The target was a ribbon-helix-helix domain-containing protein from Pseudomonadota.

Target sequence: MTDISSIYHPPVKRSVEIAGHKTSISLEPLFWDWLRKVAEEEGIPINALVARIDVERIGADNPPGLAGAIRQWLAARALGRHGG

Starting nanobody (VHH), numbered sequentially along the chain: QVQLQESGGGLVQAGGSLRLSCTTSGLTSNDAYMSWFRQAPGEEREFVGAIDVGTGFTDYADSVKGRFTISRDNAKNTFYLQMNSLKTEDTAVYYCAALVPAPGNSDRRELYWGQGTQVTVSS

Backbone model:
């Protein structure tokens, strides 16, 4: 059950390991929770999913920052615009 | 400087198998995230799979899970994409990519690409 008033929150900073190094990501708890659920659905750790997104966003013509890329990736997947 | 070269592409019948190789030079640490992408004409480049060199963990796009396998030859600076049960939809130019930490800044990463190798799956 989703409480509309609880979806609004400032970003929370967490550290994620990519390519052997920790990187800091600031995401709102709603997006942290969403990312966690998708990682569980795909059967991979969150850091592996973040690494996939990081490679995809850096390879884009006009790369967003990692936090923005995560939000875009999640939304695109939910809208059926990401393959697989 | 990091350099990548793919090989092993070609023409194969649907249901067949093909192994791509990515030979690397200039990777001086186990801090790389090695990945494969593909691009068909008129389409956006698509993630295929990756291996975290340091942990050995592999990740795959849903469209290739169970059919494709990434591996590394520890002795030869070579990464492989084993493609089984190929479909016509797998036809694309396949690219090897390396994501490495930027020198002196763990919050930045640099992405290096190979030249690509063509895979064509005929029905």
């Amino acid at each position: 059950m989703t409480d509309i008033s609880s979806i609004y929150h400032p970003p929370v900073k967490r550290s994620v390991e990519i390519a052997g190094h920790k990187t800091s990501i600031s995401l709102e708890p709603l997006f942290w929770d969403w990312l966690r659920k998708v990682a569980e659905e795909e059967g991979i750790p969150i850091n592996a999913l973040v690494a996939r997104i990081d490679v995809e966003r850096i390879g884009a013509d006009n790369p967003p920052g990692l936090a923005g890329a995560i939000r875009q990736w999640l939304a695109a997947r939910a809208l059926g615009r990401h393959g697989g | 400087q990091v350099q990548l070269q793919e090989s092993g592409g070609g023409l194969v019948q649907a249901g067949g198998s093909l192994r791509l190789s990515c030979t690397t030079s200039g990777l001086t640490s186990n801090d790389a995230y090695m990945s494969w992408f593909r691009q068909a004409p008129g389409e956006e480049r698509e993630f295929v799979g990756a291996i975290d060199v340091g942990t050995g963990f592999t990740d795959y796009a849903d469209s290739v899970k169970g059919r494709f396998t990434i591996s590394r030859d520890n002795a030869k600076n070579t990464f492989y994409l084993q493609m089984n049960s190929l479909k016509t939809e797998d036809t694309a130019v396949y690219y090897c990519a390396a994501l490495v930490p930027a020198p002196g800044n763990s919050d930045r990463r640099e992405l290096y690409w190979g030249q690509g190798t063509q895979v064509t799956v005929s029905s």

All structures and outcomes described here were computed, not measured.

## Round 1: Asp52Arg

With Asp52Arg, predicted binding deteriorated sharply versus the starting design, which remained the incumbent. Asp52, in the binder's CDR2, had only grazed target Ala19. The variant could not be placed reliably on the target, so its contacts offered no explanation, though a longer side chain of opposite charge may have been hard to accommodate.

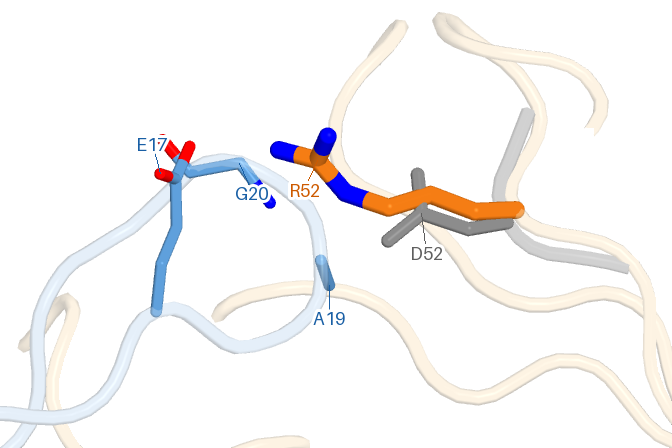
Asp52Arg, laid onto the earlier design's pose, with the old side chain in gray, the new one in orange, and target Glu17, Ala19 and Gly20 in blue. The close-ups each come from a single predicted structure, whose polar contacts are dashed; the text counts only contacts that most of the models share.

## Round 2: Pro101Ala

The Pro101Ala variant was predicted to be the stronger binder and became the incumbent. In CDR3, proline had rested against target Ala19 and His21, whereas alanine kept only His21. In the binder's framework, Arg45 gained a hydrogen bond to the backbone of target Gly59, and Asp62 lost contact with target Gly84. Removing the rigid ring may have let the nanobody settle more favorably.

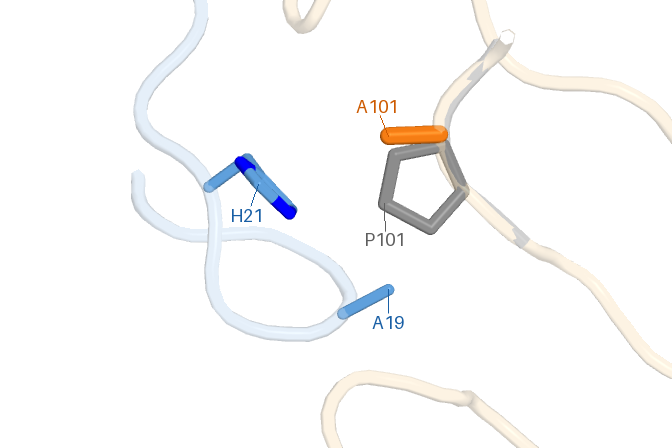
Pro101Ala beside target Ala19 and His21.

## Round 3: Phe57Ile

The computed outcome of Phe57Ile was a gain in binding, and the mutation joined Pro101Ala in the incumbent. The CDR2 phenylalanine had lain across target Ile44, Pro45 and Ala48; isoleucine touched only Pro45. Binder Lys65 regained its original hydrogen bond to the backbone of target Glu42, while binder Asp59 came near that glutamate's like charge. A smaller hydrophobic group perhaps allowed a better fit for its neighbors.

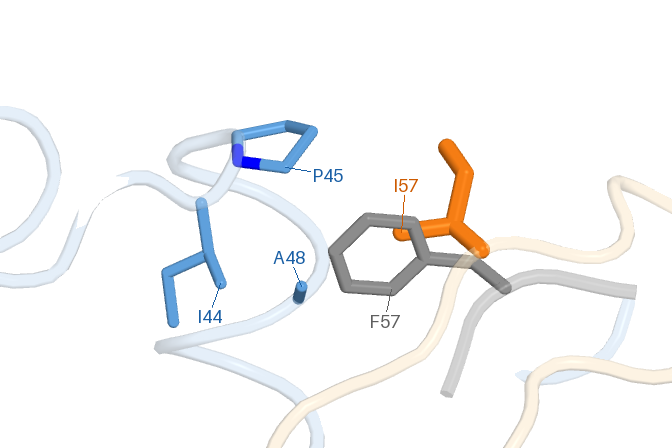
Phe57Ile with target Ile44, Pro45 and Ala48.

## Round 4: Arg109Ile

After Arg109Ile, the binder was expected to hold the target far more loosely than the incumbent did. The CDR3 arginine had contacted target Ile18 and Thr23 and formed a salt bridge with target Asp54, despite lying near target Arg57. Isoleucine retained only the Ile18 contact. The arginine's reach and charge pairing probably outweighed any repulsion, and it was kept.

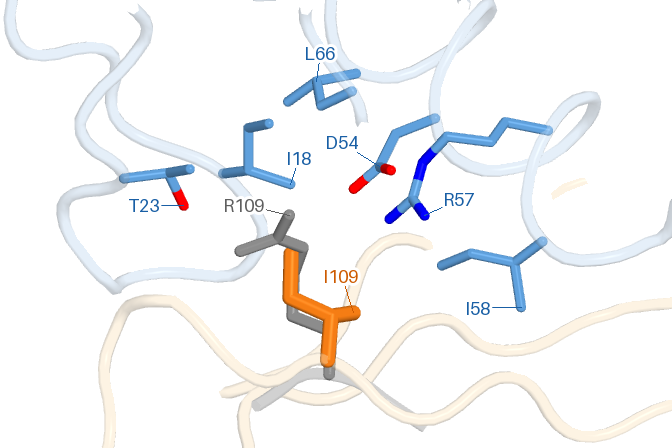
Arg109Ile among target Ile18, Thr23, Asp54, Arg57, Ile58 and Leu66.

## Round 5: Tyr33Ile

Modeling suggested that, upon Tyr33Ile, the binder retained its affinity, and the incumbent stood. The CDR1 tyrosine had leaned on Ala51 and Val55 of the target's helix. Isoleucine kept Ala51 and exchanged Val55 for target Ala19, while binder Leu99 picked up target Asp54. One set of largely nonpolar contacts apparently substituted for another.

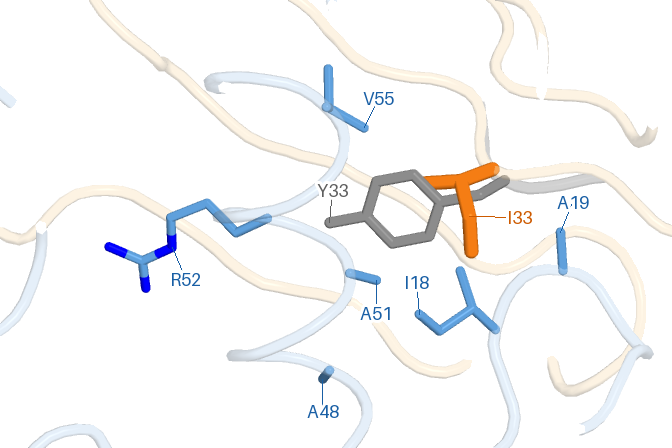
Tyr33Ile with target Ile18, Ala19, Ala48, Ala51, Arg52 and Val55.

## Round 6: Asp59Tyr

With Asp59Tyr, predicted binding deteriorated, and the mutation was dropped. In CDR2, aspartate had touched target Ile44 and formed a salt bridge with target Arg52. Tyrosine gave up that bridge, covered target Ile44, Pro45 and Ala48, and left binder Ile57 without its Pro45 contact. Binder Tyr33, Leu99 and Trp113 gained contacts, and like-charge crowding at target Glu42 eased. The salt bridge, perhaps with the Ile57 contact, seemed to be worth more than these gains.

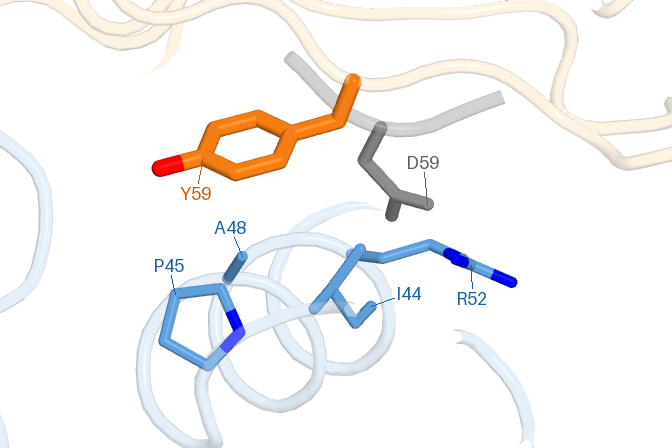
Asp59Tyr beside target Ile44, Pro45, Ala48 and Arg52.

## Round 7: Leu99Val

Built from the incumbent, the Leu99Val variant was predicted to be neither stronger nor weaker, and was not adopted. Both side chains at this CDR3 position met target Val55, although in the variant binder Leu111 no longer did. The shorter hydrophobic group appeared sufficient.

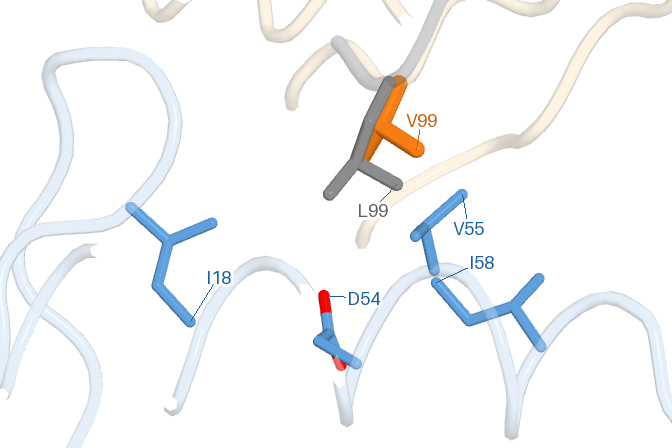
Leu99Val with target Ile18, Asp54, Val55 and Ile58.

## Round 8: Leu99Ile

The computed outcome of Leu99Ile was a large loss of binding, so leucine stayed. Isoleucine kept target Val55 and added target Asp54, while binder Leu111 lost Val55. These contacts did not explain the result: valine had cost the same Leu111 contact without penalty, and Leu99 had touched Asp54 harmlessly in round 5.

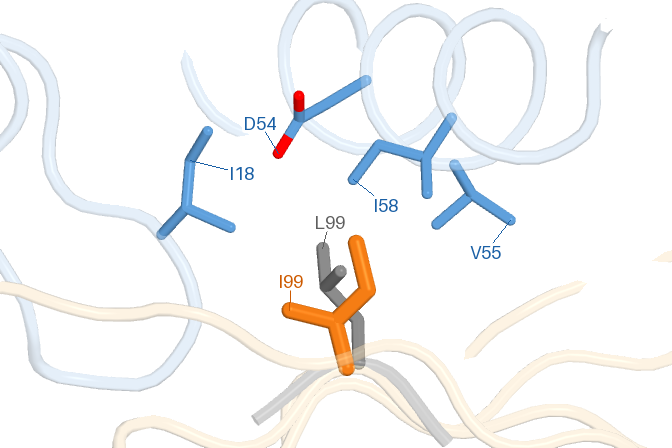
Leu99Ile with target Ile18, Asp54, Val55 and Ile58.

## Round 9: Ser106Asn

After Ser106Asn, the binder was expected to hold on about as tightly as the incumbent, which was retained. The CDR3 serine had rested against target His21, and asparagine added a hydrogen bond to that contact. Such a bond may bring little net benefit when both partners could otherwise bond with water.

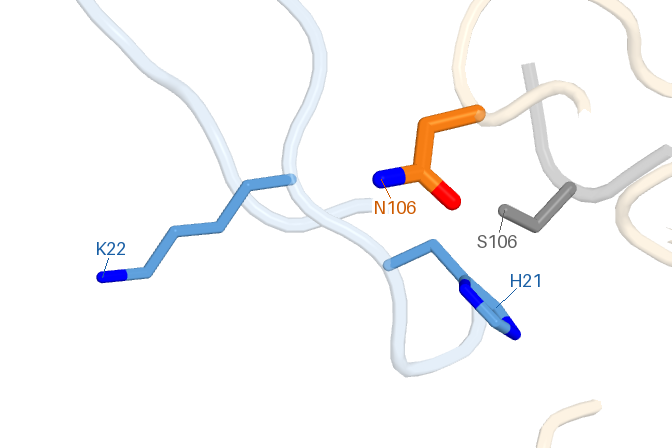
Ser106Asn near target His21 and Lys22.

## Round 10: Thr58Arg

Modeling suggested that Thr58Arg left affinity about where it was, and it was not carried forward. Threonine and arginine alike only skirted target Ile44 from this CDR2 position. The added positive charge found no partner, consistent with a side chain largely outside the interface.

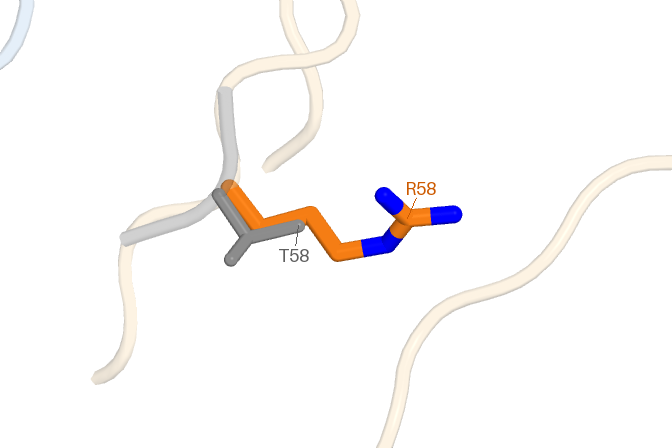
Thr58Arg, with no target residue close enough to be drawn.

## Round 11: Asp31Ser

With Asp31Ser, predicted binding held steady, and the incumbent was unchanged. The CDR1 aspartate had sat against target Gly20, while serine made only glancing contact with target Ala19, Gly20 and His21. Binder Tyr33 gained Ala19, and binder Lys65 formed a salt bridge with target Glu42. Either these offset the loss or the Gly20 contact mattered little.

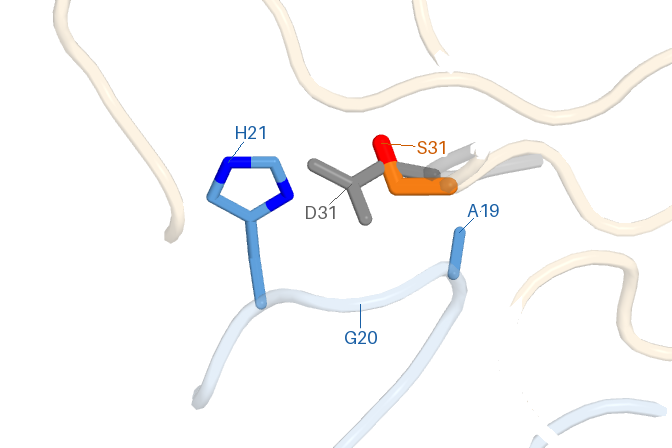
Asp31Ser beside target Ala19, Gly20 and His21.

## Round 12: Leu99Ser

The Leu99Ser variant was predicted to be a far weaker binder than the incumbent and was set aside. Leucine had covered target Val55; with serine, no dependable bound arrangement emerged. A small polar group plausibly suited this nonpolar spot poorly, although the isoleucine result indicated that hydrophobicity alone was not enough.

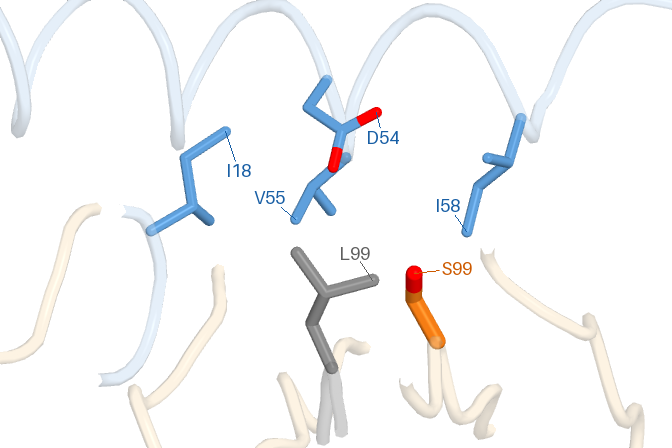
Leu99Ser with target Ile18, Asp54, Val55 and Ile58.

## Round 13: Ser106Leu

The computed outcome of Ser106Leu was no real change in binding, and serine stayed. Leucine lay against target His21, as serine and asparagine had. With small, polar and hydrophobic residues faring alike, this CDR3 position appeared permissive.

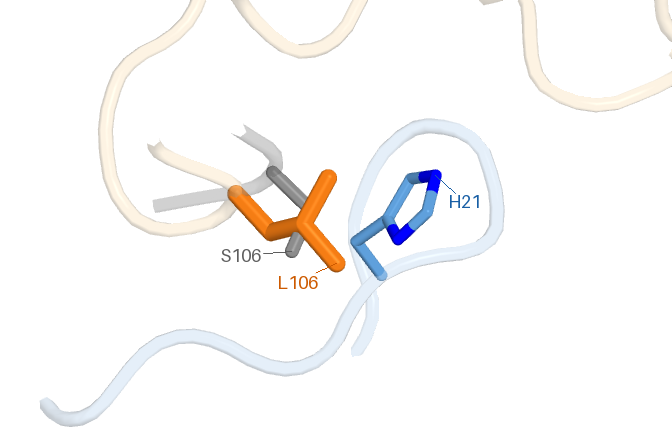
Ser106Leu next to target His21.

## Round 14: Asp31Gly

After Asp31Gly, the binder's predicted grip was about as tight as that of the incumbent, which kept its place. Glycine gave up target Gly20 and merely brushed target Ala19. Binder Tyr33 and Phe47 gained target Ala19 and Glu56, respectively, while binder Leu99 lost target Val55. The side chain at binder position 31 seemed dispensable.

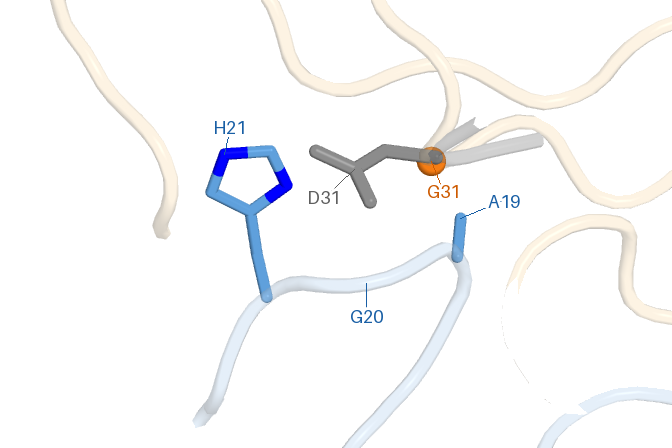
Asp31Gly beside target Ala19, Gly20 and His21.

## Round 15: Leu111Trp

Modeling suggested that, upon Leu111Trp, the binder lost much of its affinity, and the mutation was discarded. In the incumbent, this CDR3 leucine nestled against Val55 and Ile58 on the target's helix. The variant's placement was too uncertain to assign contacts. Tryptophan is also hydrophobic, so its bulk or shape was the likelier problem.

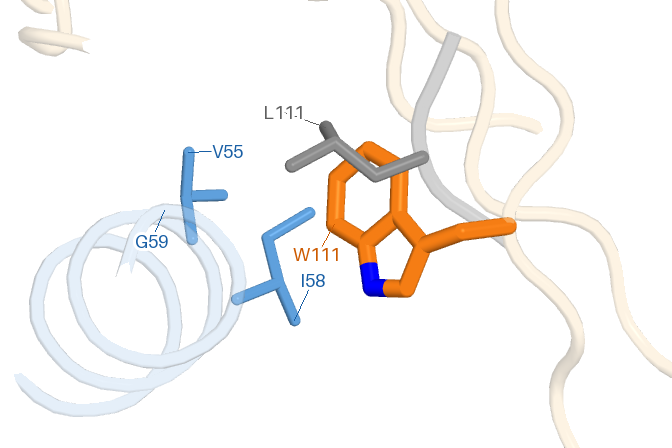
Leu111Trp with target Val55, Ile58 and Gly59.

## Round 16: Ser35Val

With Ser35Val, predicted binding held steady, leaving the incumbent in place. Valine turned the CDR1 serine's marginal approach to target Val55 into a full contact. However, binder Leu111 lost Val55, and contact with target Glu56 passed from binder Phe37 to Phe47. Packing along the helix seemed to be redistributed without improving.

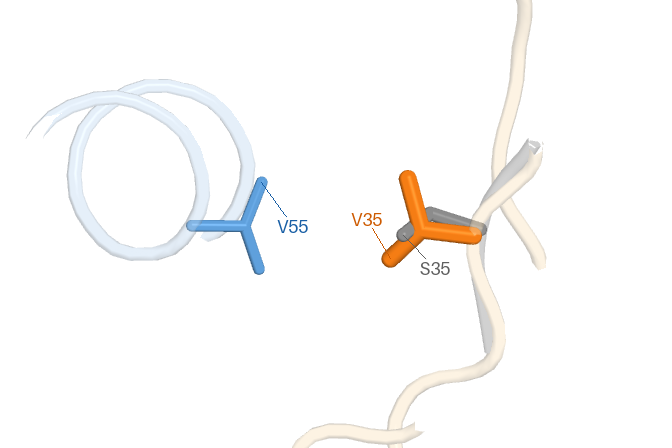
Ser35Val next to target Val55.

## Round 17: Tyr33Asn

The Tyr33Asn variant was predicted to be the weaker binder, so tyrosine was kept. Where the ring had pressed on target Ala51 and Val55, asparagine scarcely reached them or target Ala19. A new hydrogen bond from binder Asp31 to target His21 and a contact from binder Leu99 to target Asp54 did not compensate. Given that isoleucine was tolerated, this position probably needed nonpolar bulk, though not necessarily a ring.

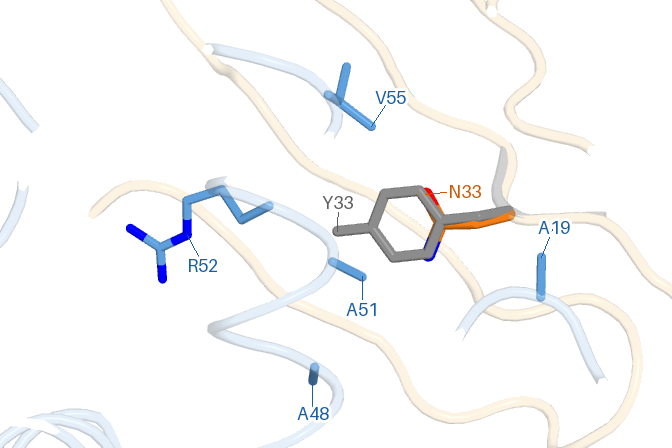
Tyr33Asn with target Ala19, Ala48, Ala51, Arg52 and Val55.

## Round 18: Asp31Asn

The computed outcome of Asp31Asn was no real change in binding, and the incumbent stood. The neutral amide loosened the contact with target Gly20, only skimming it and the neighboring Ala19 and His21. As with serine and glycine, losing the charge appeared to matter little.

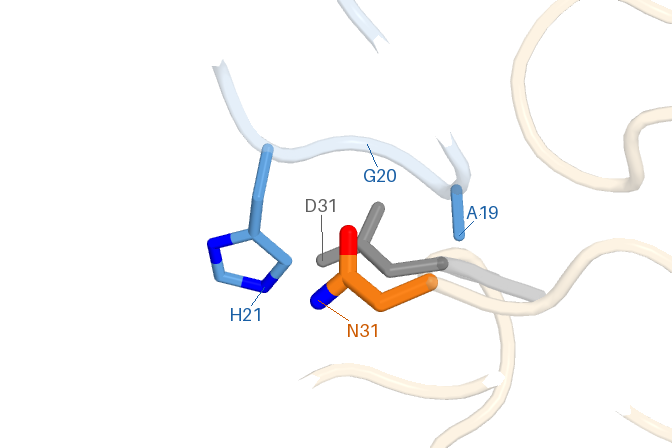
Asp31Asn beside target Ala19, Gly20 and His21.

## The resulting design

The best design carried Pro101Ala/Phe57Ile. It was predicted to bind far better than the starting nanobody, and its interface was modeled with confidence.

Final sequence: QVQLQESGGGLVQAGGSLRLSCTTSGLTSNDAYMSWFRQAPGEEREFVGAIDVGTGITDYADSVKGRFTISRDNAKNTFYLQMNSLKTEDTAVYYCAALVAAPGNSDRRELYWGQGTQVTVSS

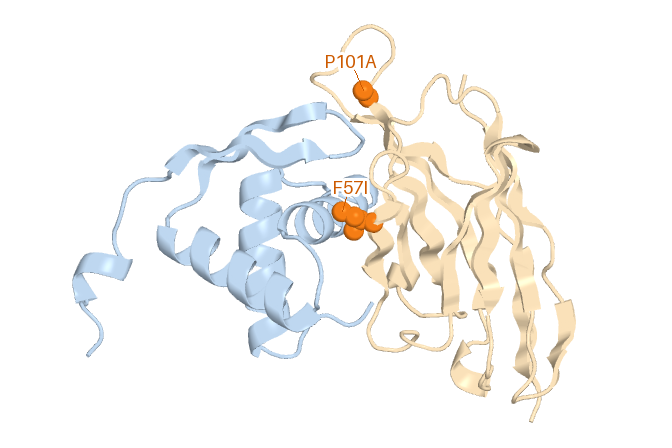
The whole final complex, with the target in pale blue, the binder in pale orange, and the Pro101Ala/Phe57Ile side chains as orange spheres.

## What the target wanted from a binder

The predictions favored nonpolar cover for target Ala51, Val55 and Ile58, supplied by binder Tyr33, Phe37, Leu99 and Leu111. Position 33 accepted tyrosine or isoleucine, and position 99 accepted leucine or valine. The substitutions to avoid were asparagine at 33, serine or isoleucine at 99, and tryptophan at 111. Framework Phe37 and Phe47, the latter against target Arg52, were never varied.

Around that patch, the predictions favored keeping the salt bridges from binder Arg109 to target Asp54 and from binder Asp59 to target Arg52. The uncharged replacements tried there lowered predicted binding, even when they added packing. Arginine at binder position 52 was strongly disfavored, although the original aspartate hardly met the target.

The predicted gains came from smaller side chains: alanine at binder position 101, against target His21, and isoleucine at 57, against target Pro45. Both made less direct contact than the residues they replaced, so fit seemed to matter more than added contact. Binder positions 31, 58 and 106 tolerated every mutation tried, but none of those mutations improved predicted binding.